How does a binder grip a surface that offers exposed strand backbone, greasy side chains and a cluster of charges side by side? Each must give up water on binding, and each needs a different partner in return. Here that surface belongs to an HK97-gp10 family putative phage morphogenesis protein from Bacillota, and the binder is a nanobody.

Target sequence: MGLNVDFSKLNNKISKLANKANQKNIDKALDKGDIVLKRAMRNEVPKDTGELKRSIGEINRKGKGTKRTSTVGINSDDREVIERGYYQEHGTKRISGKKWMKRASKNSKDKVLEVMAKSLKEDMKDS

Starting nanobody: QLQLVESGGGLVQAGGSLRLSCTASGRIAAMGWFRQGPGKEREFVASITRRRGSTYYADSVKGRFTISRDNAKNTLYLQMNSLKSEDTAVYYCAKVNYFFFVGHNSINVKAVVWGKGTRVTVSS

Predicted complex (target, then binder):
């Protein structure tokens, strides 16, 4: 379970468009979804961790066609920033985690799908 | 363009020691060492941050290897003691980032820029 932007939750019509799309169209749709998810994460990140907010971004992108997936998380050259974000999400044995990344994913799910579908519809019309 | 140049590799007997160096063409916040053994995938060895000098090691090298850096010289070191045949690999210096996402239960390290590598062979 991760914060993925992918095509797995699209309805049948949009999934059929994605099956016909080339890699450029696929990656463009994922980029649009990534923007929405990153914005939602920035809204949920604990505000006393400005460095953590700046570390939000795409970690990797793997797969081809409709199985292509973008993974969003936190990425920094400062390991202490990452450790704070990790414990704020998951908690410790003594303190419950804030689940801010999970909440961002849940709250942005519909918008992510909407912008991805719109991107595919625009790119695939008449082509 | 950032360049990383490793040196210090060679042939050494099991139980011996070797020190690797890596010179960077510019300042780097986090640096690390990776290695690739024969027929294996490249794996993390150790990393060190610039400001606090915090160090992190793969379990397989803890207690035997020591990472350090000289920030004035933009140079990274790996002191390898109590060498074993399984330490035989090409060792790569790297600029690194750390990352975490919900699907993982641990903090991971990723090389962003690779050096050319230096070969270490440990004979029995």
């Amino acid at each position: 379970m991760g914060l993925n932007v992918d095509f797995s939750k699209l309805n049948n019509k949009i999934s059929k468009l994605a099956n016909k799309a080339n890699q450029k169209n696929i990656d463009k749709a994922l980029d649009k979804g990534d923007i929405v998810l990153k914005r939602a994460m920035r809204n949920e990140v604990p505000k006393d961790t400005g460095e953590l907010k700046r570390s939000i971004g795409e970690i990797n992108r793997k797969g081809k066609g409709t199985k292509r997936t973008s993974t969003v998380g936190i990425n920094s050259d400062d390991r202490e920033v990452i450790e704070r974000g990790y414990y704020q999400e998951h908690g410790t044995k003594r303190i419950s985690g804030k689940k801010w990344m999970k909440r961002a994913s849940k709250n942005s799910k519909d918008k992510v799908l909407e912008v991805m579908a719109k991107s595919l519809k625009e790119d695939m019309k008449d082509s | 363009q950032l360049q990383l140049v490793e040196s210090g590799g060679g042939l050494v007997q099991a139980g011996g020691s070797l020190r690797l160096s890596c010179t960077a063409s510019g300042r780097i916040a986090a640096m690390g060492w990776f290695r690739q053994g024969p027929g294996k995938e490249r794996e993390f060895v150790a990393s060190i941050t610039r400001r606090r000098g915090s160090t992190y090691y793969a379990d397989s090298v803890k207690g035997r290897f020591t990472i350090s850096r000289d920030n004035a010289k933009n140079t990274l070191y790996l002191q390898m003691n109590s060498l074993k045949s399984e330490d035989t690999a090409v060792y790569y210096c790297a600029k690194v980032n750390y990352f975490f996402f919900v699907g993982h239960n641990s903090i991971n390290v990723k090389a962003v820029v690779w050096g050319k590598g230096t070969r270490v062979t440990v004979s029995s």

All structures and all gains or losses in binding are computed predictions, unchecked by experiment. Each mutant is made from, and compared with, the best design so far, called the template. Numbering is sequential along each chain and follows no antibody scheme. Changed residues always belong to the binder.

Problem. Binder Y98 pairs its backbone with target S76 and rests against D77, R79 and I82. What does Y98P do?

Solution. Predicted affinity decreases sharply, and the template stays. No reliable pose emerges, but proline lacks an amide hydrogen and restricts the backbone, so it probably disrupts the pairing while also removing the aromatic ring.

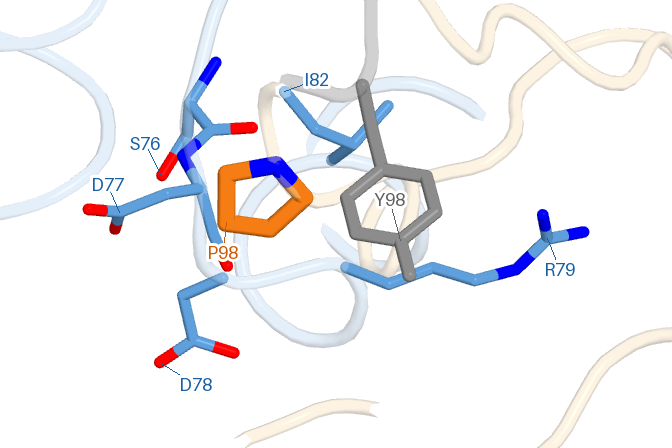
Y98P laid onto the template's pose, with the old side chain gray, the new one orange, and target residues including S76, R79 and I82 blue. Each close-up shows one of several predicted models, with close polar atoms joined by dashes; only those that persist from model to model count as bonds in the text.

Problem. Binder F101 leans on target T71. How does F101S fare?

Solution. The mutant ranks far better and becomes the template. S101 hydrogen-bonds to the backbone of target V72, while binder F100 loses contact with target E89. A small polar residue may fit beside this strand more easily than a bulky ring.

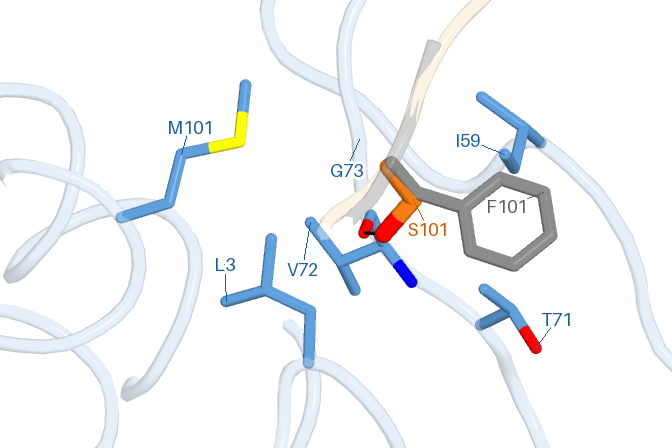
F101S beside target I59, T71, V72 and G73.

Problem. Binder R52 forms a salt bridge with target E80, Y56 hydrogen-bonds to target R79 and E83, and Y98 contacts target S76, R79 and I82. What follows from R52H, Y56K and Y98Q together?

Solution. They rank far worse and are dropped. The complex cannot be modelled confidently. A lost salt bridge, lost aromatic packing or a lysine near target R79 could each contribute.

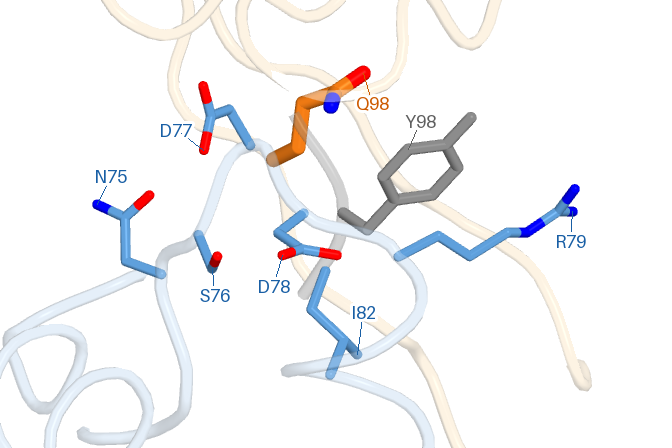
Y98Q near target S76, R79 and I82.

Problem. Binder A29 touches target D77, F99 lies against target I59 and N75, and H104 grazes I59. What is the effect of A29N, F99Y and H104G?

Solution. Predicted affinity increases, and all three changes are carried forward. N29 adds a hydrogen bond to target D77, Y99 keeps the same partners, and G104 brushes target H90. Binder F100 also regains target E89. The added bond or glycine's flexibility may help, though no change is tested alone.

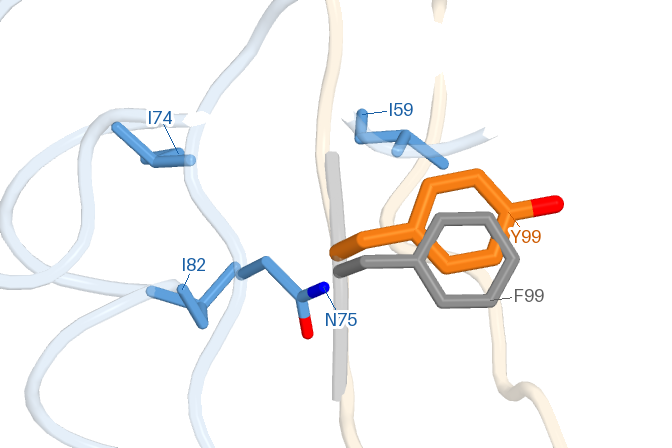
F99Y with target I59 and N75.

Problem. Binder R51 makes salt bridges with target D78 and E80. Does R51K matter?

Solution. The ranking is about the same, so the template keeps arginine. K51 only skims target E80. Those bridges may add little, or a nearby positive charge may suffice.

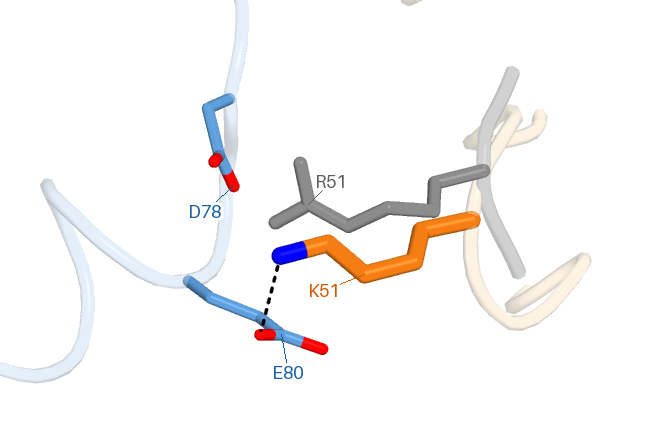
R51K near target D78 and E80.

Problem. Binder R52 pairs with target E80, G103 shares a backbone hydrogen bond with target M1, and I107 sits against target R79, I82, E83 and Y86. Where does a mutant with R52W, G103L and I107P rank?

Solution. It ranks far worse and is set aside. Without a dependable pose, the cause is uncertain: tryptophan removes a charge, leucine may crowd the loop, and proline may spoil the fit against the target helix.

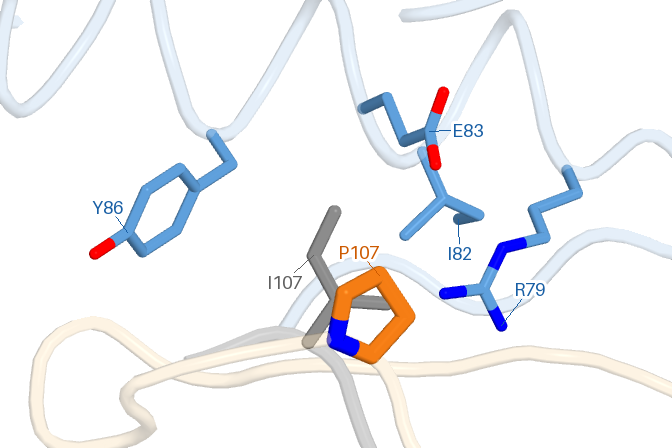
I107P beside target R79, I82, E83 and Y86.

Problem. Binder V102 bonds backbone to backbone with target L3 and touches target L3, M101 and K102. What does one more carbon, V102I, bring?

Solution. The mutant ranks better and is the new template. I102 now pairs with the backbone of target V72 and nestles among target L3, L37, M41, V72, M101 and S105. The longer side chain probably fills this largely hydrophobic pocket more completely.

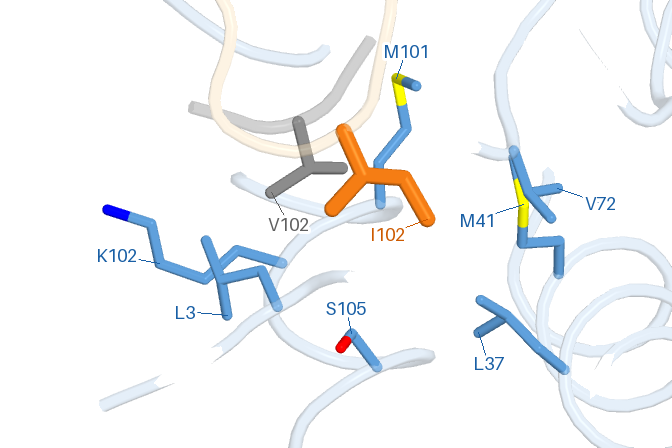
V102I among target L3, L37, M41, V72 and M101.

Problem. Binder Y99 covers target I59 and N75, I102 occupies the pocket, and K110 hydrogen-bonds to the backbone of target I59. What happens with Y99D, I102Q and K110L?

Solution. A large decrease in predicted affinity leaves the template in place. The mutant has no trustworthy pose. Plausibly, two polar groups pay to shed water against greasy surfaces, while leucine cannot replace the lysine's hydrogen bond.

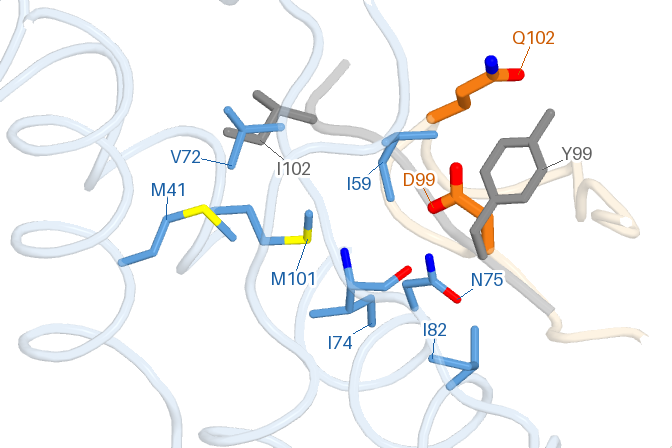
I102Q and Y99D laid onto the template's pose, near target M41, I59, V72 and N75.

Problem. Binder K110 reaches the backbone of target I59. What does K110D do alone?

Solution. It ranks far worse, and lysine stays. D110 holds no lasting target contact, although binder A30 gains one with target D77. Aspartate is short and cannot donate a hydrogen bond to a carbonyl, which likely matters, as may the reversed charge.

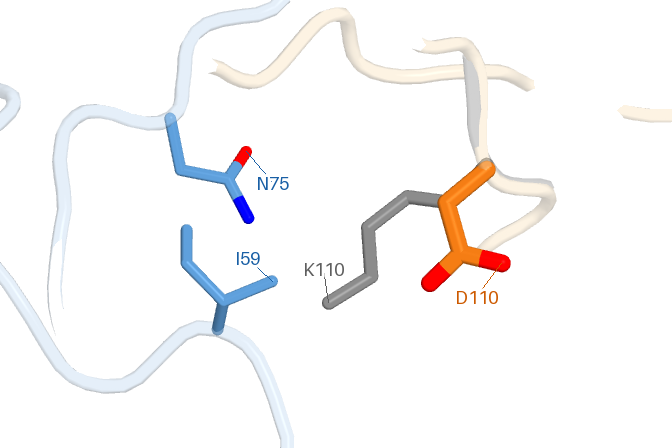
K110D near target I59 and N75.

Problem. Binder R52 bridges to target E80, S101 now only brushes target I59, T71, V72, G73 and M101, and I102 fills the pocket. How do R52N, S101L and I102L compare?

Solution. Predicted affinity decreases greatly, and none is kept. N52 makes a hydrogen bond to target E80 in place of the salt bridge, and L101 presses on target I59 and T71. L102 pairs with the backbones of target L3 and V72 but no longer packs against M41, V72 or S105. Lost charge, renewed bulk at 101 and poorer pocket filling are all possible causes.

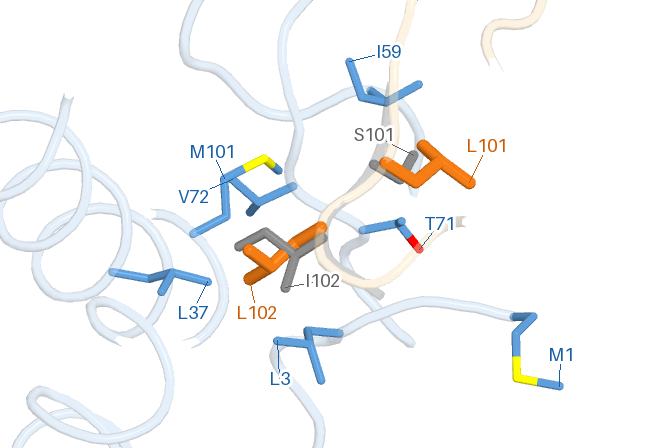
I102L and S101L with target L3, L37, I59, T71 and V72.

Problem. Binder F100 pairs with the backbone of target I74, and its contacts include target I74, Y86, E89, H90 and M101. What comes of F100M?

Solution. Predicted affinity is essentially unchanged, and F100 remains. M100 keeps the backbone bond and target I74, Y86 and M101, suggesting that the ring's contacts with E89 and H90 are dispensable.

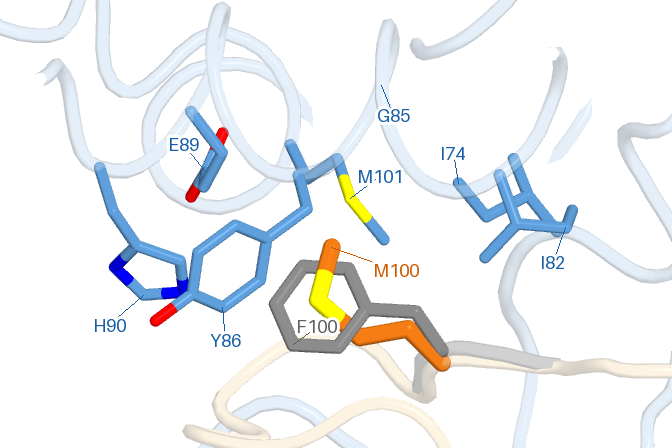
F100M among target I74, Y86, H90 and M101.

Problem. Binder R51 bridges to target D78 and E80, Y98 meets target S76, R79 and I82, and S101 lies lightly along the target strand. What about R51N, Y98E and S101I?

Solution. This mutant ranks far worse, so the template stands. No convincing complex is predicted. Losing the ring at 98, crowding 101 or removing the charge at 51 might be responsible.

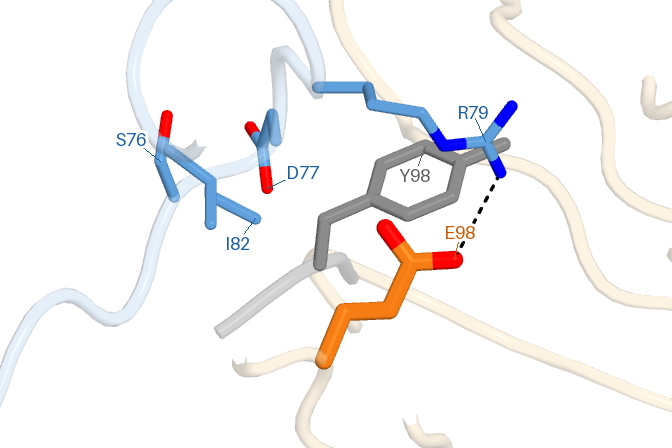
Y98E near target S76, D77, R79 and I82.

Problem. Binder Y98 rests on target R79 and I82, F100 sits by target I74 and Y86, and K110 bonds to target I59. How do Y98H, F100M and K110E fare together?

Solution. Predicted affinity decreases steeply, and the changes are discarded. The backbone bonds at 98 and 100 survive, but H98 loses target I82, M100 loses target H90, and E110 bonds to target N60 instead. Binder N105 also loses its bond to target Y86. Since F100M alone is neutral, suspicion falls on the other two changes, with K110E echoing K110D.

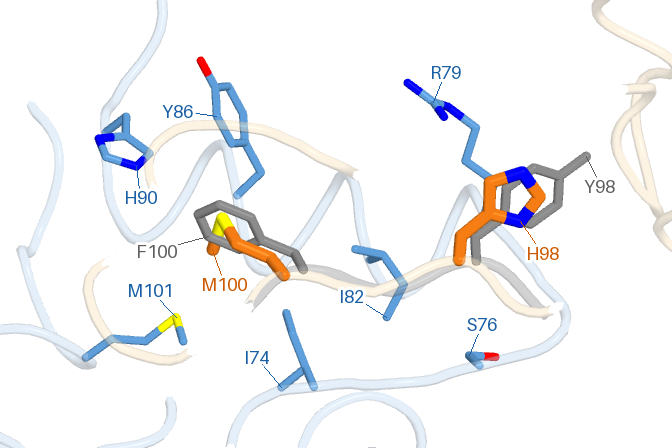
F100M and Y98H with target I74, S76, R79, I82 and Y86.

Problem. The ring of binder F100 touches target H90 as well as I74, Y86, E89 and M101. What does adding a hydroxyl, F100Y, do?

Solution. The ranking hardly moves, and the template is retained. Y100 hydrogen-bonds to target H90, and binder S101 to target V72. Binder I102 trades target L37 and M41 for G2 and E89, while binder Y98 loses target I82. The gains and losses may cancel.

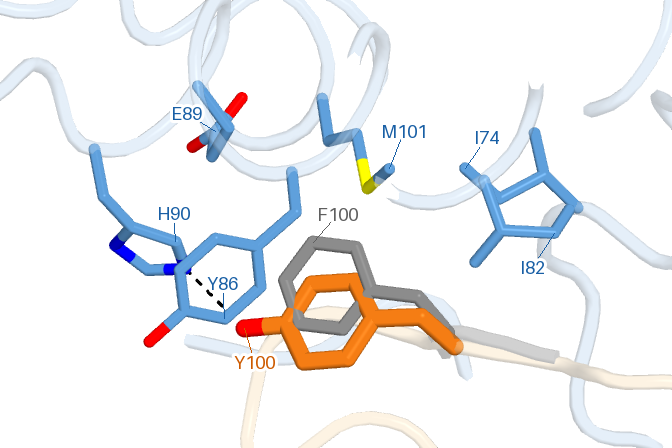
F100Y beside target I74, Y86, E89 and H90.

Problem. Binder F100 spans from target I74 to Y86, E89, H90 and M101. How does the smaller F100V rank?

Solution. It ranks about level with the template, which keeps F100. V100 preserves the backbone bond and packing with target I74, Y86 and M101, apparently all that this position needs.

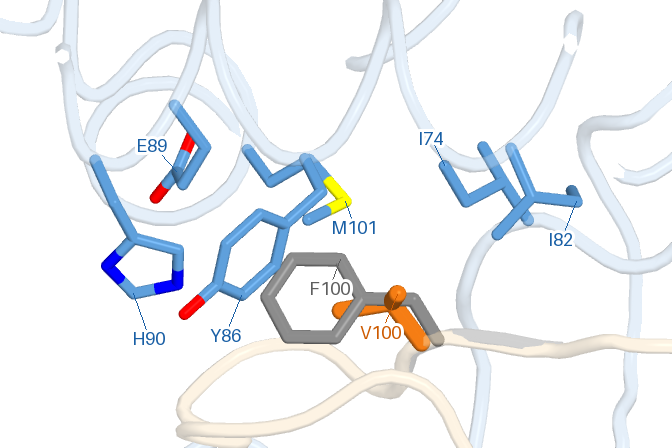
F100V among target I74, Y86 and M101.

The best design overall carries A29N, F99Y, F101S, V102I and H104G. It ranks far better than the start, and its interface is predicted with confidence.

Final nanobody: QLQLVESGGGLVQAGGSLRLSCTASGRINAMGWFRQGPGKEREFVASITRRRGSTYYADSVKGRFTISRDNAKNTLYLQMNSLKSEDTAVYYCAKVNYYFSIGGNSINVKAVVWGKGTRVTVSS

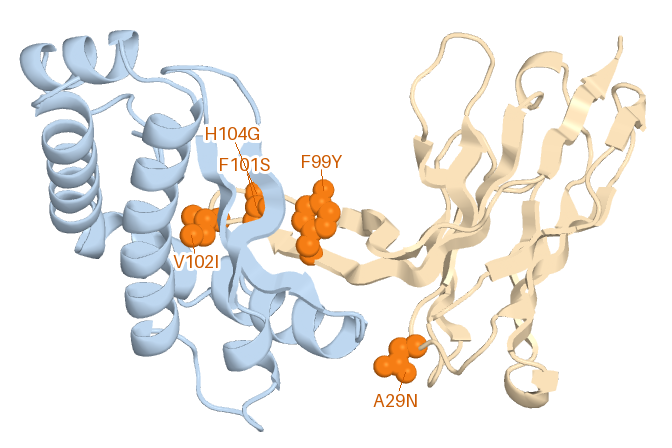
The final complex, with the target pale blue, the binder pale orange, and side chains that differ from the start as orange spheres.

The predictions favor a binder loop whose backbone at 98, 100 and 102 pairs with target S76, I74 and V72. Single changes support a small serine at 101, isoleucine at 102 for the hydrophobic pocket, and lysine at 110 to reach the backbone of target I59. Position 100 accepts phenylalanine, tyrosine, methionine or valine, and 51 accepts arginine or lysine.

Evidence from combined changes is less direct, but favors binder N29, Y99 and G104 as a set, R52 opposite target E80, and Y56, Y98 and I107 against the helix bearing target R79. The predictions argue against proline at 98 and an acidic residue at 110 and, more tentatively, against bulk at 101 or a polar side chain at 102.